Engineer: Which surface of the target does the binder cover?

Analyst: A mostly helical face of an archaeal DUF2383 domain-containing protein, where charged side chains surround small hydrophobic patches. All structures and binding outcomes here are computed predictions, with no experimental measurements behind them.

Engineer: The target sequence is MSDDMIKTLEEIVEAEKAMKTRFQRLAEKADTPEMRALFKELAAEEQNHERELGERLTALRLLRDG

The starting antibody Fv is VH: EVQLVESGGGLVQPGGSLRLSCAASGYTISGHFMNWVRQAPGKGLEWVGDISGNLDIINYNQNFKDRFTISRDKSKNTAYLQMNSLRAEDTAVYYCAREPDSSSPSIALDYWGQGTLVTVSS VL: DIQMTQSPSSLSASVGDRVTITCRASESISLLGFTDLNWFQQKPGKAPKLLIYSASNLESGVPSRFSGSGSGTDFTLTISSLQPEDFATYYCHQAFRTPVAFGQGTKVEIK

Co-folded model of the target and the binder:
């Protein structure tokens, strides 16, 4: 697995953290229950992607280094 | 006029606990995130965490998550910082600061309280 | 985590001087047209005051001699003509993602 792929995935994880932060604020600012629920769900989805990719990155780094 | 007033600071021994309050007036905390930021004497600003005014969303600086809990009570228009297992390095002025609501796309900290001093000393 | 590094740590300048403070993020904090980089002024014994939000937007009531610029990782706060009331410490701040971070501060003193 190349270092370029690991770096790309690291950048994606950081973008997901930024999107989570933005969705949390949009949920708080939302004026309707429907938009509030949507942004909460989107924030939770970004957090799940962050966790899943983080676990995969840990495994990929171990393969690279080992 | 928008005002934030922190209270609950004081002198406490190491290992002790304090609960800080951030009472908001001039606006309703629903629709805004509230942040806790601290500043040790002569030092810079350090983010402690934030909380949604209306939803069950709380974010922590991981350095504090095991010892500090952020909460709020909408009926009192007040946010709280519960600090446990206090150490000397927790000595600081603690500020609350709000983010704007939907009237602005900004998530900057547009209003700050004047802070409350926490001193952790034997 | 994003590290925010300000430069210089301190400076001395005369009234009327143009003052420039830089802030560097260890990773890009711009995404899809938004940049949550903010600047604050803090005077001794007082709470910070918001000057600039989203890198370049002047907060209401802040004098027009203050301006912000930059994107990605490199940001600048400029005071076009330093006034006596501008002696303070200035902080950059990223709210782009958690954990939220401040720069270490830049103290501006008058000669």
């Amino acid at each position: 697995m190349s270092d370029d792929m690991i770096k790309t995935l690291e950048e994606i994880v950081e973008a997901e953290k930024a999107m989570k932060t933005r969705f949390q604020r949009l949920a708080e600012k939302a004026d309707t229950p429907e938009m509030r629920a949507l942004f909460k769900e989107l924030a939770a989805e970004e957090q799940n992607h962050e966790r899943e990719l983080g676990e995969r990155l840990t495994a990929l780094r171990l393969l690279r280094d080992g | 006029e928008v005002q934030l007033v922190e209270s609950g600071g004081g002198l406490v021994q190491p290992g002790g606990s304090l609960r800080l309050s951030c009472a908001a007036s001039g606006y309703t905390i629903s629709g805004h995130f509230m942040n806790w930021v601290r500043q040790a004497p002569g030092k810079g600003l350090e983010w402690v965490g934030d909380i949604s005014g209306n939803l069950d969303i709380i974010n922590y600086n991981q350095n504090f998550k095991d010892r500090f809990t952020i909460s709020r009570d909408k009926s009192k228009n007040t946010a709280y910082l519960q600090m446990n297992s206090l150490r000397a390095e927790d000595t600081a002025v603690y500020y609350c600061a709000r983010e704007p609501d939907s009237s602005s796309p900004s998530i900057a900290l547009d209003y700050w309280g004047q802070g409350t001093l926490v001193t952790v000393s034997s | 985590d994003i590290q925010m590094t300000q430069s210089p740590s301190s400076l001395s300048a005369s009234v009327g001087d143009r003052v420039t403070i830089t802030c560097r993020a260890s990773e890009s904090i711009s995404l899809l047209g938004f940049t949550d980089l903010n600047w604050f002024q803090q005077k001794p014994g007082k709470a910070p005051k918001l000057l600039i939000y989203s890198a370049s937007n002047l907060e209401s009531g802040v004098p027009s001699r203050f301006s912000g610029s930059g994107s990605g990782t490199d940001f600048t706060l400029t005071i076009s003509s330093l006034q006596p009331e501008d002696f303070a410490t200035y902080y950059c701040h990223q709210a782009f993602r958690t954990p939220v971070a401040f720069g270490q501060g830049t103290k501006v003193e008058i000669k």

Numbering runs sequentially along each chain, and each variant is compared with the incumbent, the best design so far. Take heavy I57F with light L31Q. Heavy I57 rests against target Q24, and light L31 against target A15 and M19. Is the variant predicted to be affinity-enhancing, affinity-reducing or neutral?

Analyst: Affinity-enhancing, so both swaps carry forward. Heavy F57 keeps target Q24 and reaches A27, K40 and A43, while light Q31 only grazes target A15. The broad ring plausibly covers alanine methyls and lysine's hydrocarbon stem, though the swaps aren't separated.

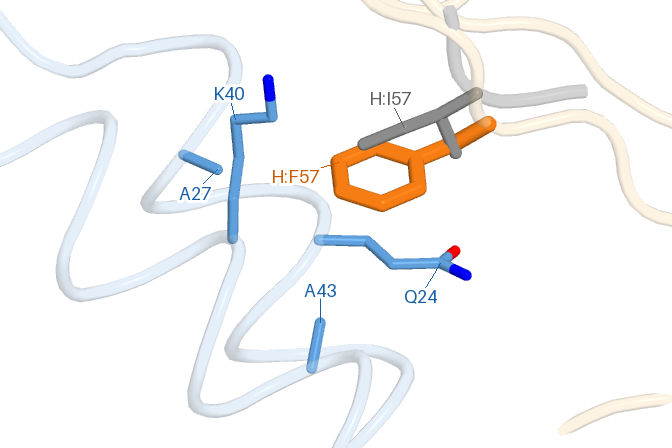
Heavy I57F near target Q24, A27, K40 and A43, with the old side chain gray, the new one orange and target residues blue. The close-ups each come from a single predicted structure, whose polar contacts are dashed; the discussion ignores those that don't recur across predictions.

Engineer: Consider light F34W with light R97N. F34 lies against target R22; R97 lies along target E14, K17 and A18, forming a salt bridge with E14. Is predicted binding enhanced?

Analyst: Yes, and this becomes the incumbent. Light W34 adds target M19. Light N97 retains its neighbors and hydrogen-bonds to target E14's side chain and backbone, while light D1 gains a salt bridge with target K17. A neutral amide may suit these mixed charges better than arginine, but either swap could contribute.

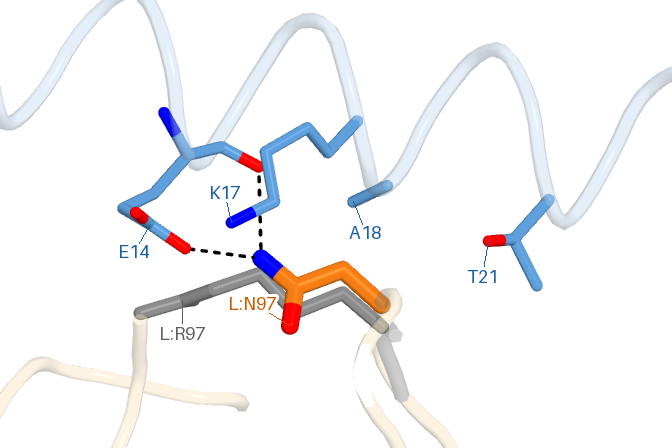
Light R97N with target E14, K17, A18 and T21.

Engineer: Heavy P105 makes a backbone hydrogen bond to target R22, and light L32 brushes target M19. Tag the prediction for heavy P105Q with light L32V: better, worse or tie?

Analyst: Tie, so the incumbent stays. Heavy Q105 loses the bond and light V32 has no lasting contact, suggesting that neither original contact contributes much.

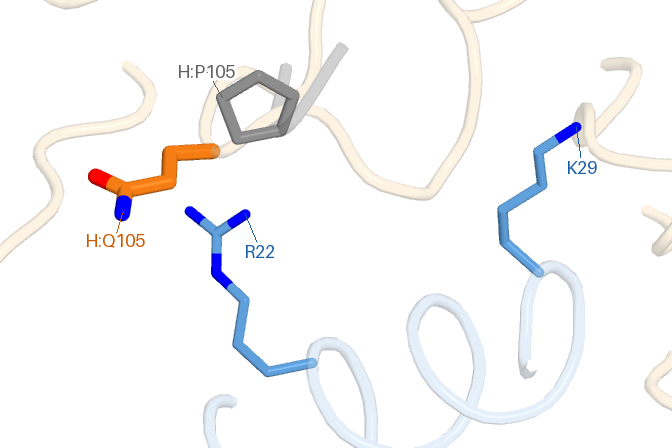
Heavy P105Q with target R22 and K29.

Engineer: Heavy E99 forms a salt bridge with target R25, and heavy D101 skims target K29. How is heavy E99K with heavy D101Q classified?

Analyst: Strongly affinity-reducing in the prediction. The binder can't be placed reliably, so its new contacts are unknown. Lysine facing target R25 would turn attraction into repulsion, a likely cause, although another acid disappears too.

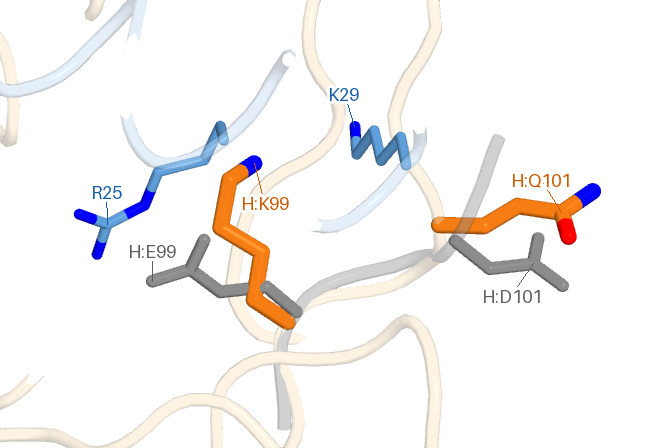
Heavy E99K and D101Q laid onto the incumbent's pose, with target R25 and K29.

Engineer: Heavy F57 covers target Q24, A27, K40 and A43; light P99 just reaches target K17. Does heavy F57L with light P99H enhance predicted binding?

Analyst: No, it is diminished. Heavy L57 holds only target Q24, and light H99 has no consistent contact. Leucine seems too small to span the patch, though the histidine may share the blame.

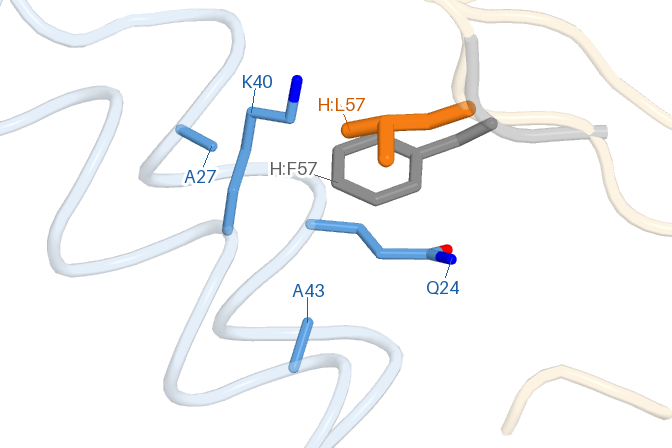
Heavy F57L with target Q24, A27, K40 and A43.

Engineer: What predicted tag goes to heavy G31S with heavy F57V? G31's backbone hydrogen-bonds to target E28, and F57 spans that same patch.

Analyst: Worse, by a large margin. Heavy V57 touches only target Q24, and heavy S31 loses the bond to E28. Reduced coverage fits the leucine result, but replacing glycine may also disturb its loop.

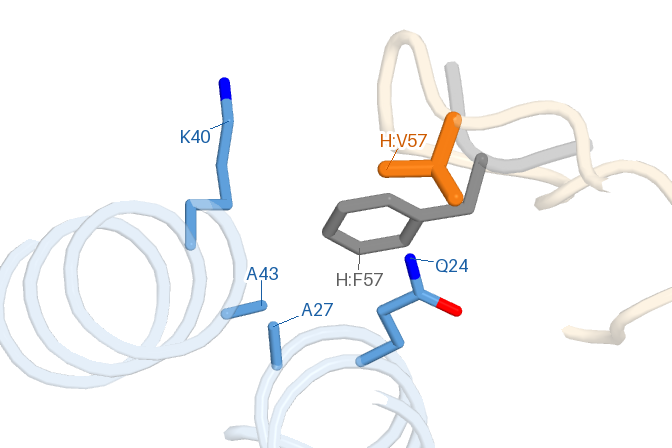
Heavy F57V with target Q24, A27, K40 and A43.

Engineer: Classify heavy P105S with light G33P. P105 has its backbone bond to target R22, while G33 has no regular target contact.

Analyst: Neutral, as modelled. Heavy S105 only brushes target R22, and light P33 stays off the target. Heavy S104 and S106 also lose backbone bonds to target K29, so this part of the loop appears adaptable.

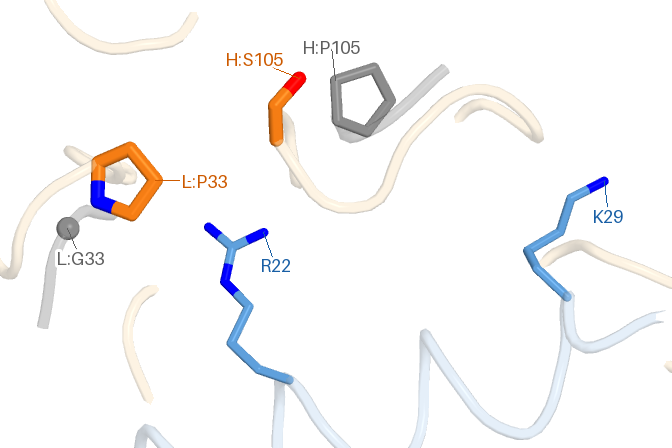
Heavy P105S and light G33P with target R22 and K29.

Engineer: Heavy N54 bonds through its backbone to target E28, and light W34 touches target M19 and R22. Is computed binding enhanced by heavy N54G with light W34F?

Analyst: No, essentially unaltered. Heavy G54 keeps the bond, which needs no side chain. Light F34 keeps target R22 but gives up M19, hinting that the earlier gain owes more to light R97N than to tryptophan.

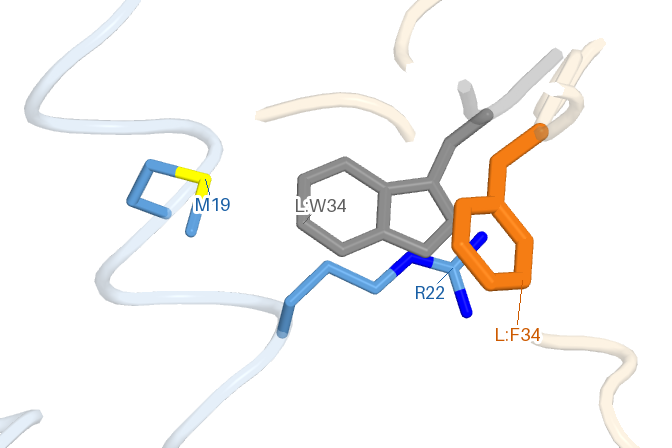
Light W34F with target M19 and R22.

Engineer: Tag heavy F57L with heavy P100Q. F57 covers the patch around target A27, and P100 grazes target K29.

Analyst: Worse, by prediction. Heavy L57 reaches target Q24 and K40 but misses A27 and A43, and heavy Q100 drifts out of contact. Leucine now fares poorly with different partners, strengthening the case for the ring.

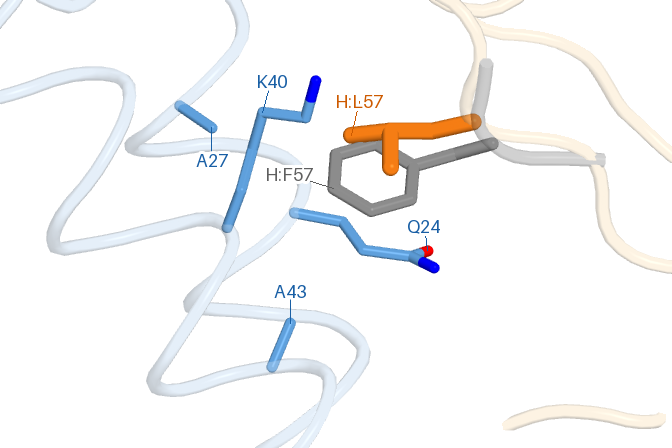
Heavy F57L with target Q24, A27, K40 and A43.

Engineer: Heavy S102 lies against target K29, and heavy S106 makes a backbone bond to it. What class is heavy S102T with heavy S106G?

Analyst: Predicted neutral. Heavy T102 shifts to target R25, and heavy G106 lets go. An exposed, flexible lysine like target K29 may offer little reward for any particular contact.

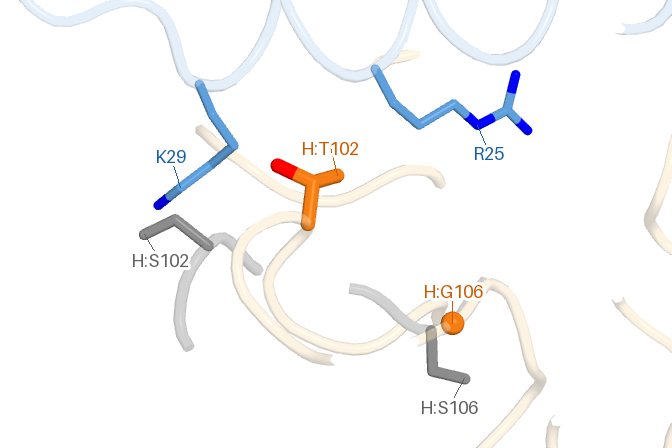
Heavy S102T and S106G with target R25 and K29, the old binder laid onto the new pose.

Engineer: Heavy F33 sits against target Q24, R25 and E28, while heavy D101 skims target K29. Is binding enhanced by heavy F33V with heavy D101T?

Analyst: No, it is predicted to be greatly diminished. Heavy V33 retains only target R25, heavy F57 loses target A27, and heavy T101 remains marginal. The ring probably supports this central region by covering long side-chain stems. However, both variants replacing heavy D101 fare badly, so that acid may matter too.

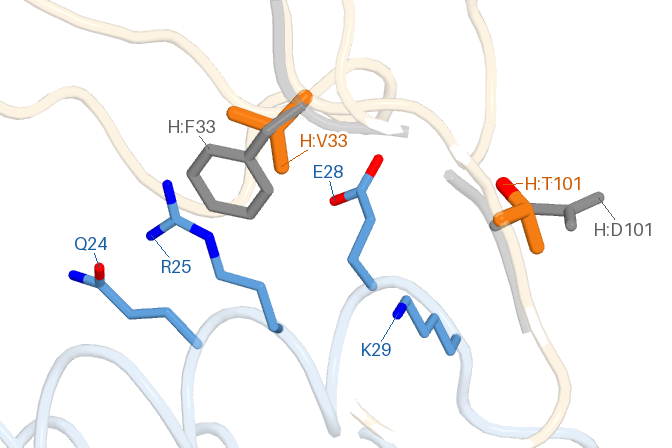
Heavy F33V and D101T with target Q24, R25, E28 and K29.

Engineer: Tag heavy S106F with light W34F. S106 has the backbone bond to target K29, and W34 contacts target M19 and R22.

Analyst: A predicted tie. Heavy F106 merely brushes target R22, and light F34 again keeps R22 alone. Heavy D101 gains a salt bridge with target K29, possibly offsetting the lost bond.

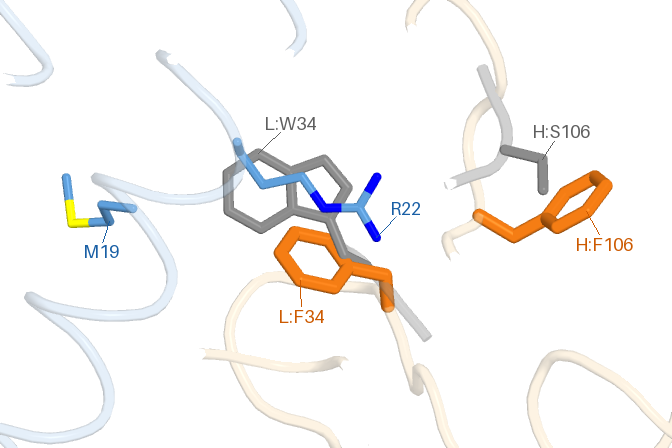
Light W34F and heavy S106F with target M19 and R22.

Engineer: Classify heavy D50E with heavy S106R. D50 forms a salt bridge with target R25, and S106 bonds to target K29.

Analyst: Neutral in the prediction. Heavy E50 preserves the bridge, so charge seems more important there than length. Heavy R106 hardly reaches target R22, consistent with a position that accepts very different side chains.

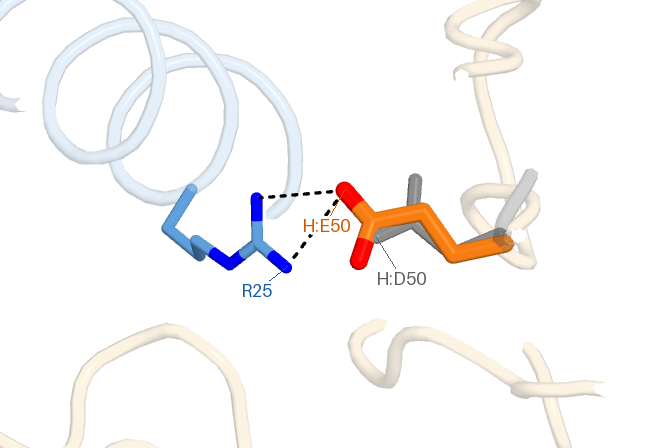
Heavy D50E with target R25.

Engineer: Heavy H32 grazes target E28, and light W34 lies on target M19 and R22. Does heavy H32N with light W34F enhance modelled binding?

Analyst: No, essentially unaltered. Heavy N32 gains a backbone bond to target E28 and a hydrogen bond to K29, while light F34 loses target M19. Other contacts with K29 disappear, so the loops may simply be trading comparable interactions.

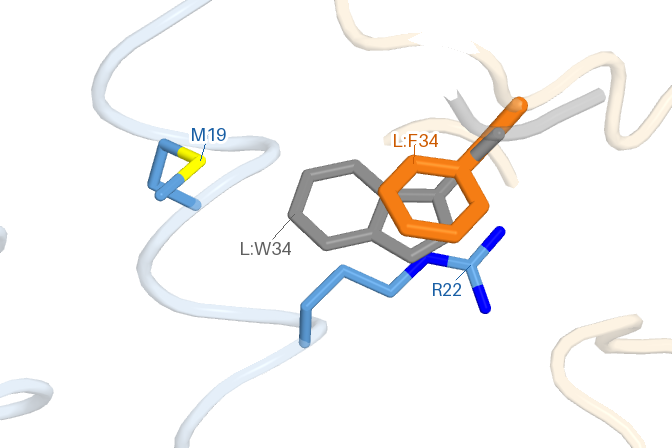
Light W34F with target M19 and R22.

Engineer: Tag heavy S52N with light W34Y. S52 nestles against target E28, and W34 against target M19 and R22.

Analyst: Far worse, as predicted, with no trustworthy binding arrangement to inspect. Since light position 34 accepts phenylalanine, crowding of target E28 by heavy N52 is the likelier cause. Tyrosine's hydroxyl can't be excluded.

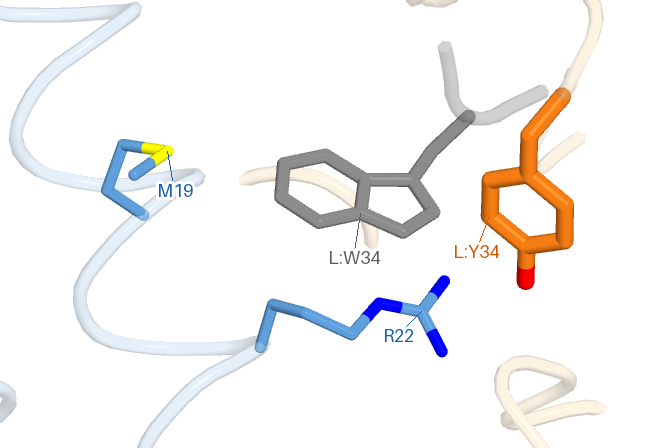
Light W34Y laid onto the incumbent's pose, with target M19 and R22.

Engineer: Heavy D50 and E99 both form salt bridges with target R25. Classify heavy D50E with heavy E99L.

Analyst: Affinity-reducing, as computed. Heavy E50 keeps its bridge, whereas heavy L99 only rests against target R25. Because D50E is tolerated in another pairing, losing the acid at heavy 99 is the probable cause.

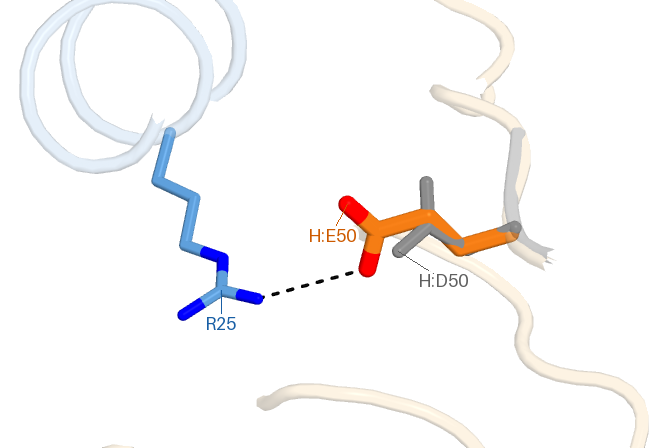
Heavy D50E with target R25.

Engineer: Heavy E99 pairs with target R25, and heavy I107 leans on that arginine. Is predicted binding enhanced by heavy E99K with heavy I107W?

Analyst: No, sharply diminished, and the complex is too uncertain to assign contacts. This matches the other E99K variant and again suggests charge repulsion, though tryptophan's bulk could add to it.

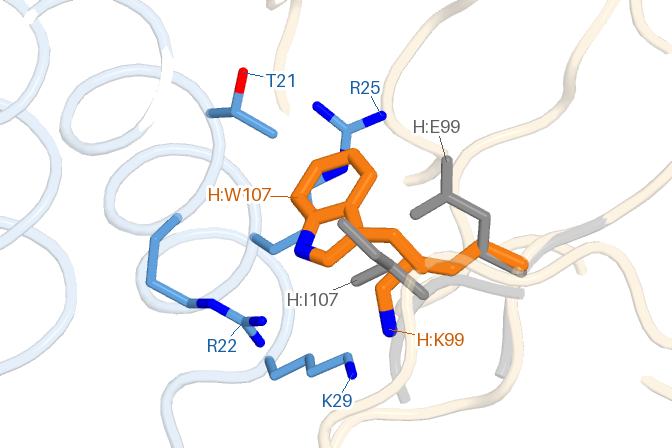
Heavy I107W and E99K laid onto the incumbent's pose, with target T21, R22, R25 and K29.

Engineer: Which design is best overall?

Analyst: The one carrying heavy I57F and light L31Q, F34W and R97N. Its predicted binding is far better than the start's, with a confidently modelled interface.

Its sequence is VH: EVQLVESGGGLVQPGGSLRLSCAASGYTISGHFMNWVRQAPGKGLEWVGDISGNLDFINYNQNFKDRFTISRDKSKNTAYLQMNSLRAEDTAVYYCAREPDSSSPSIALDYWGQGTLVTVSS VL: DIQMTQSPSSLSASVGDRVTITCRASESISQLGWTDLNWFQQKPGKAPKLLIYSASNLESGVPSRFSGSGSGTDFTLTISSLQPEDFATYYCHQAFNTPVAFGQGTKVEIK

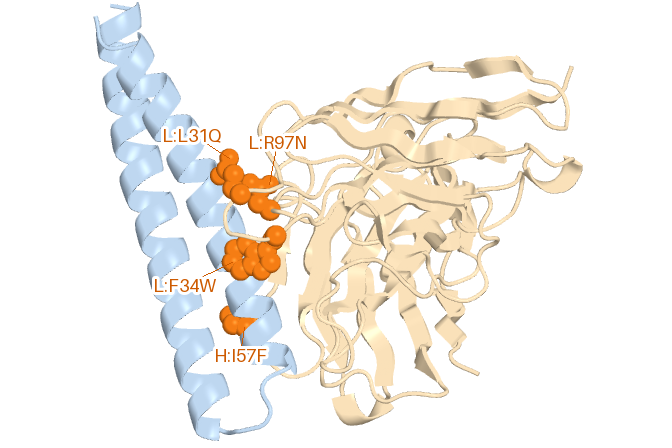
The whole final complex, with the target pale blue, the binder pale orange and side chains differing from the start as orange spheres.

Engineer: What does this target want from a binder?

Analyst: The predictions favor acids around target R25: glutamate at heavy 99, and aspartate or glutamate at heavy 50. They favor phenylalanine at heavy 33, over target Q24, R25 and E28, and at heavy 57, spanning target Q24, A27, K40 and A43. Target E28 appears to suit backbone hydrogen bonds and small neighbors such as heavy G31 and S52.

On the light chain, they favor asparagine at 97 beside target E14 and K17. Either phenylalanine or tryptophan serves at light 34 against target R22, which also pairs with light D36. Heavy 102, 105 and 106 tolerate change without predicted gain.

The predictions argue against lysine or leucine at heavy 99 and smaller aliphatic residues at heavy 57. Because the swaps come in pairs, shrinking heavy F33, enlarging heavy S52 and removing the heavy D101 acid are less certain hazards, but are also best avoided.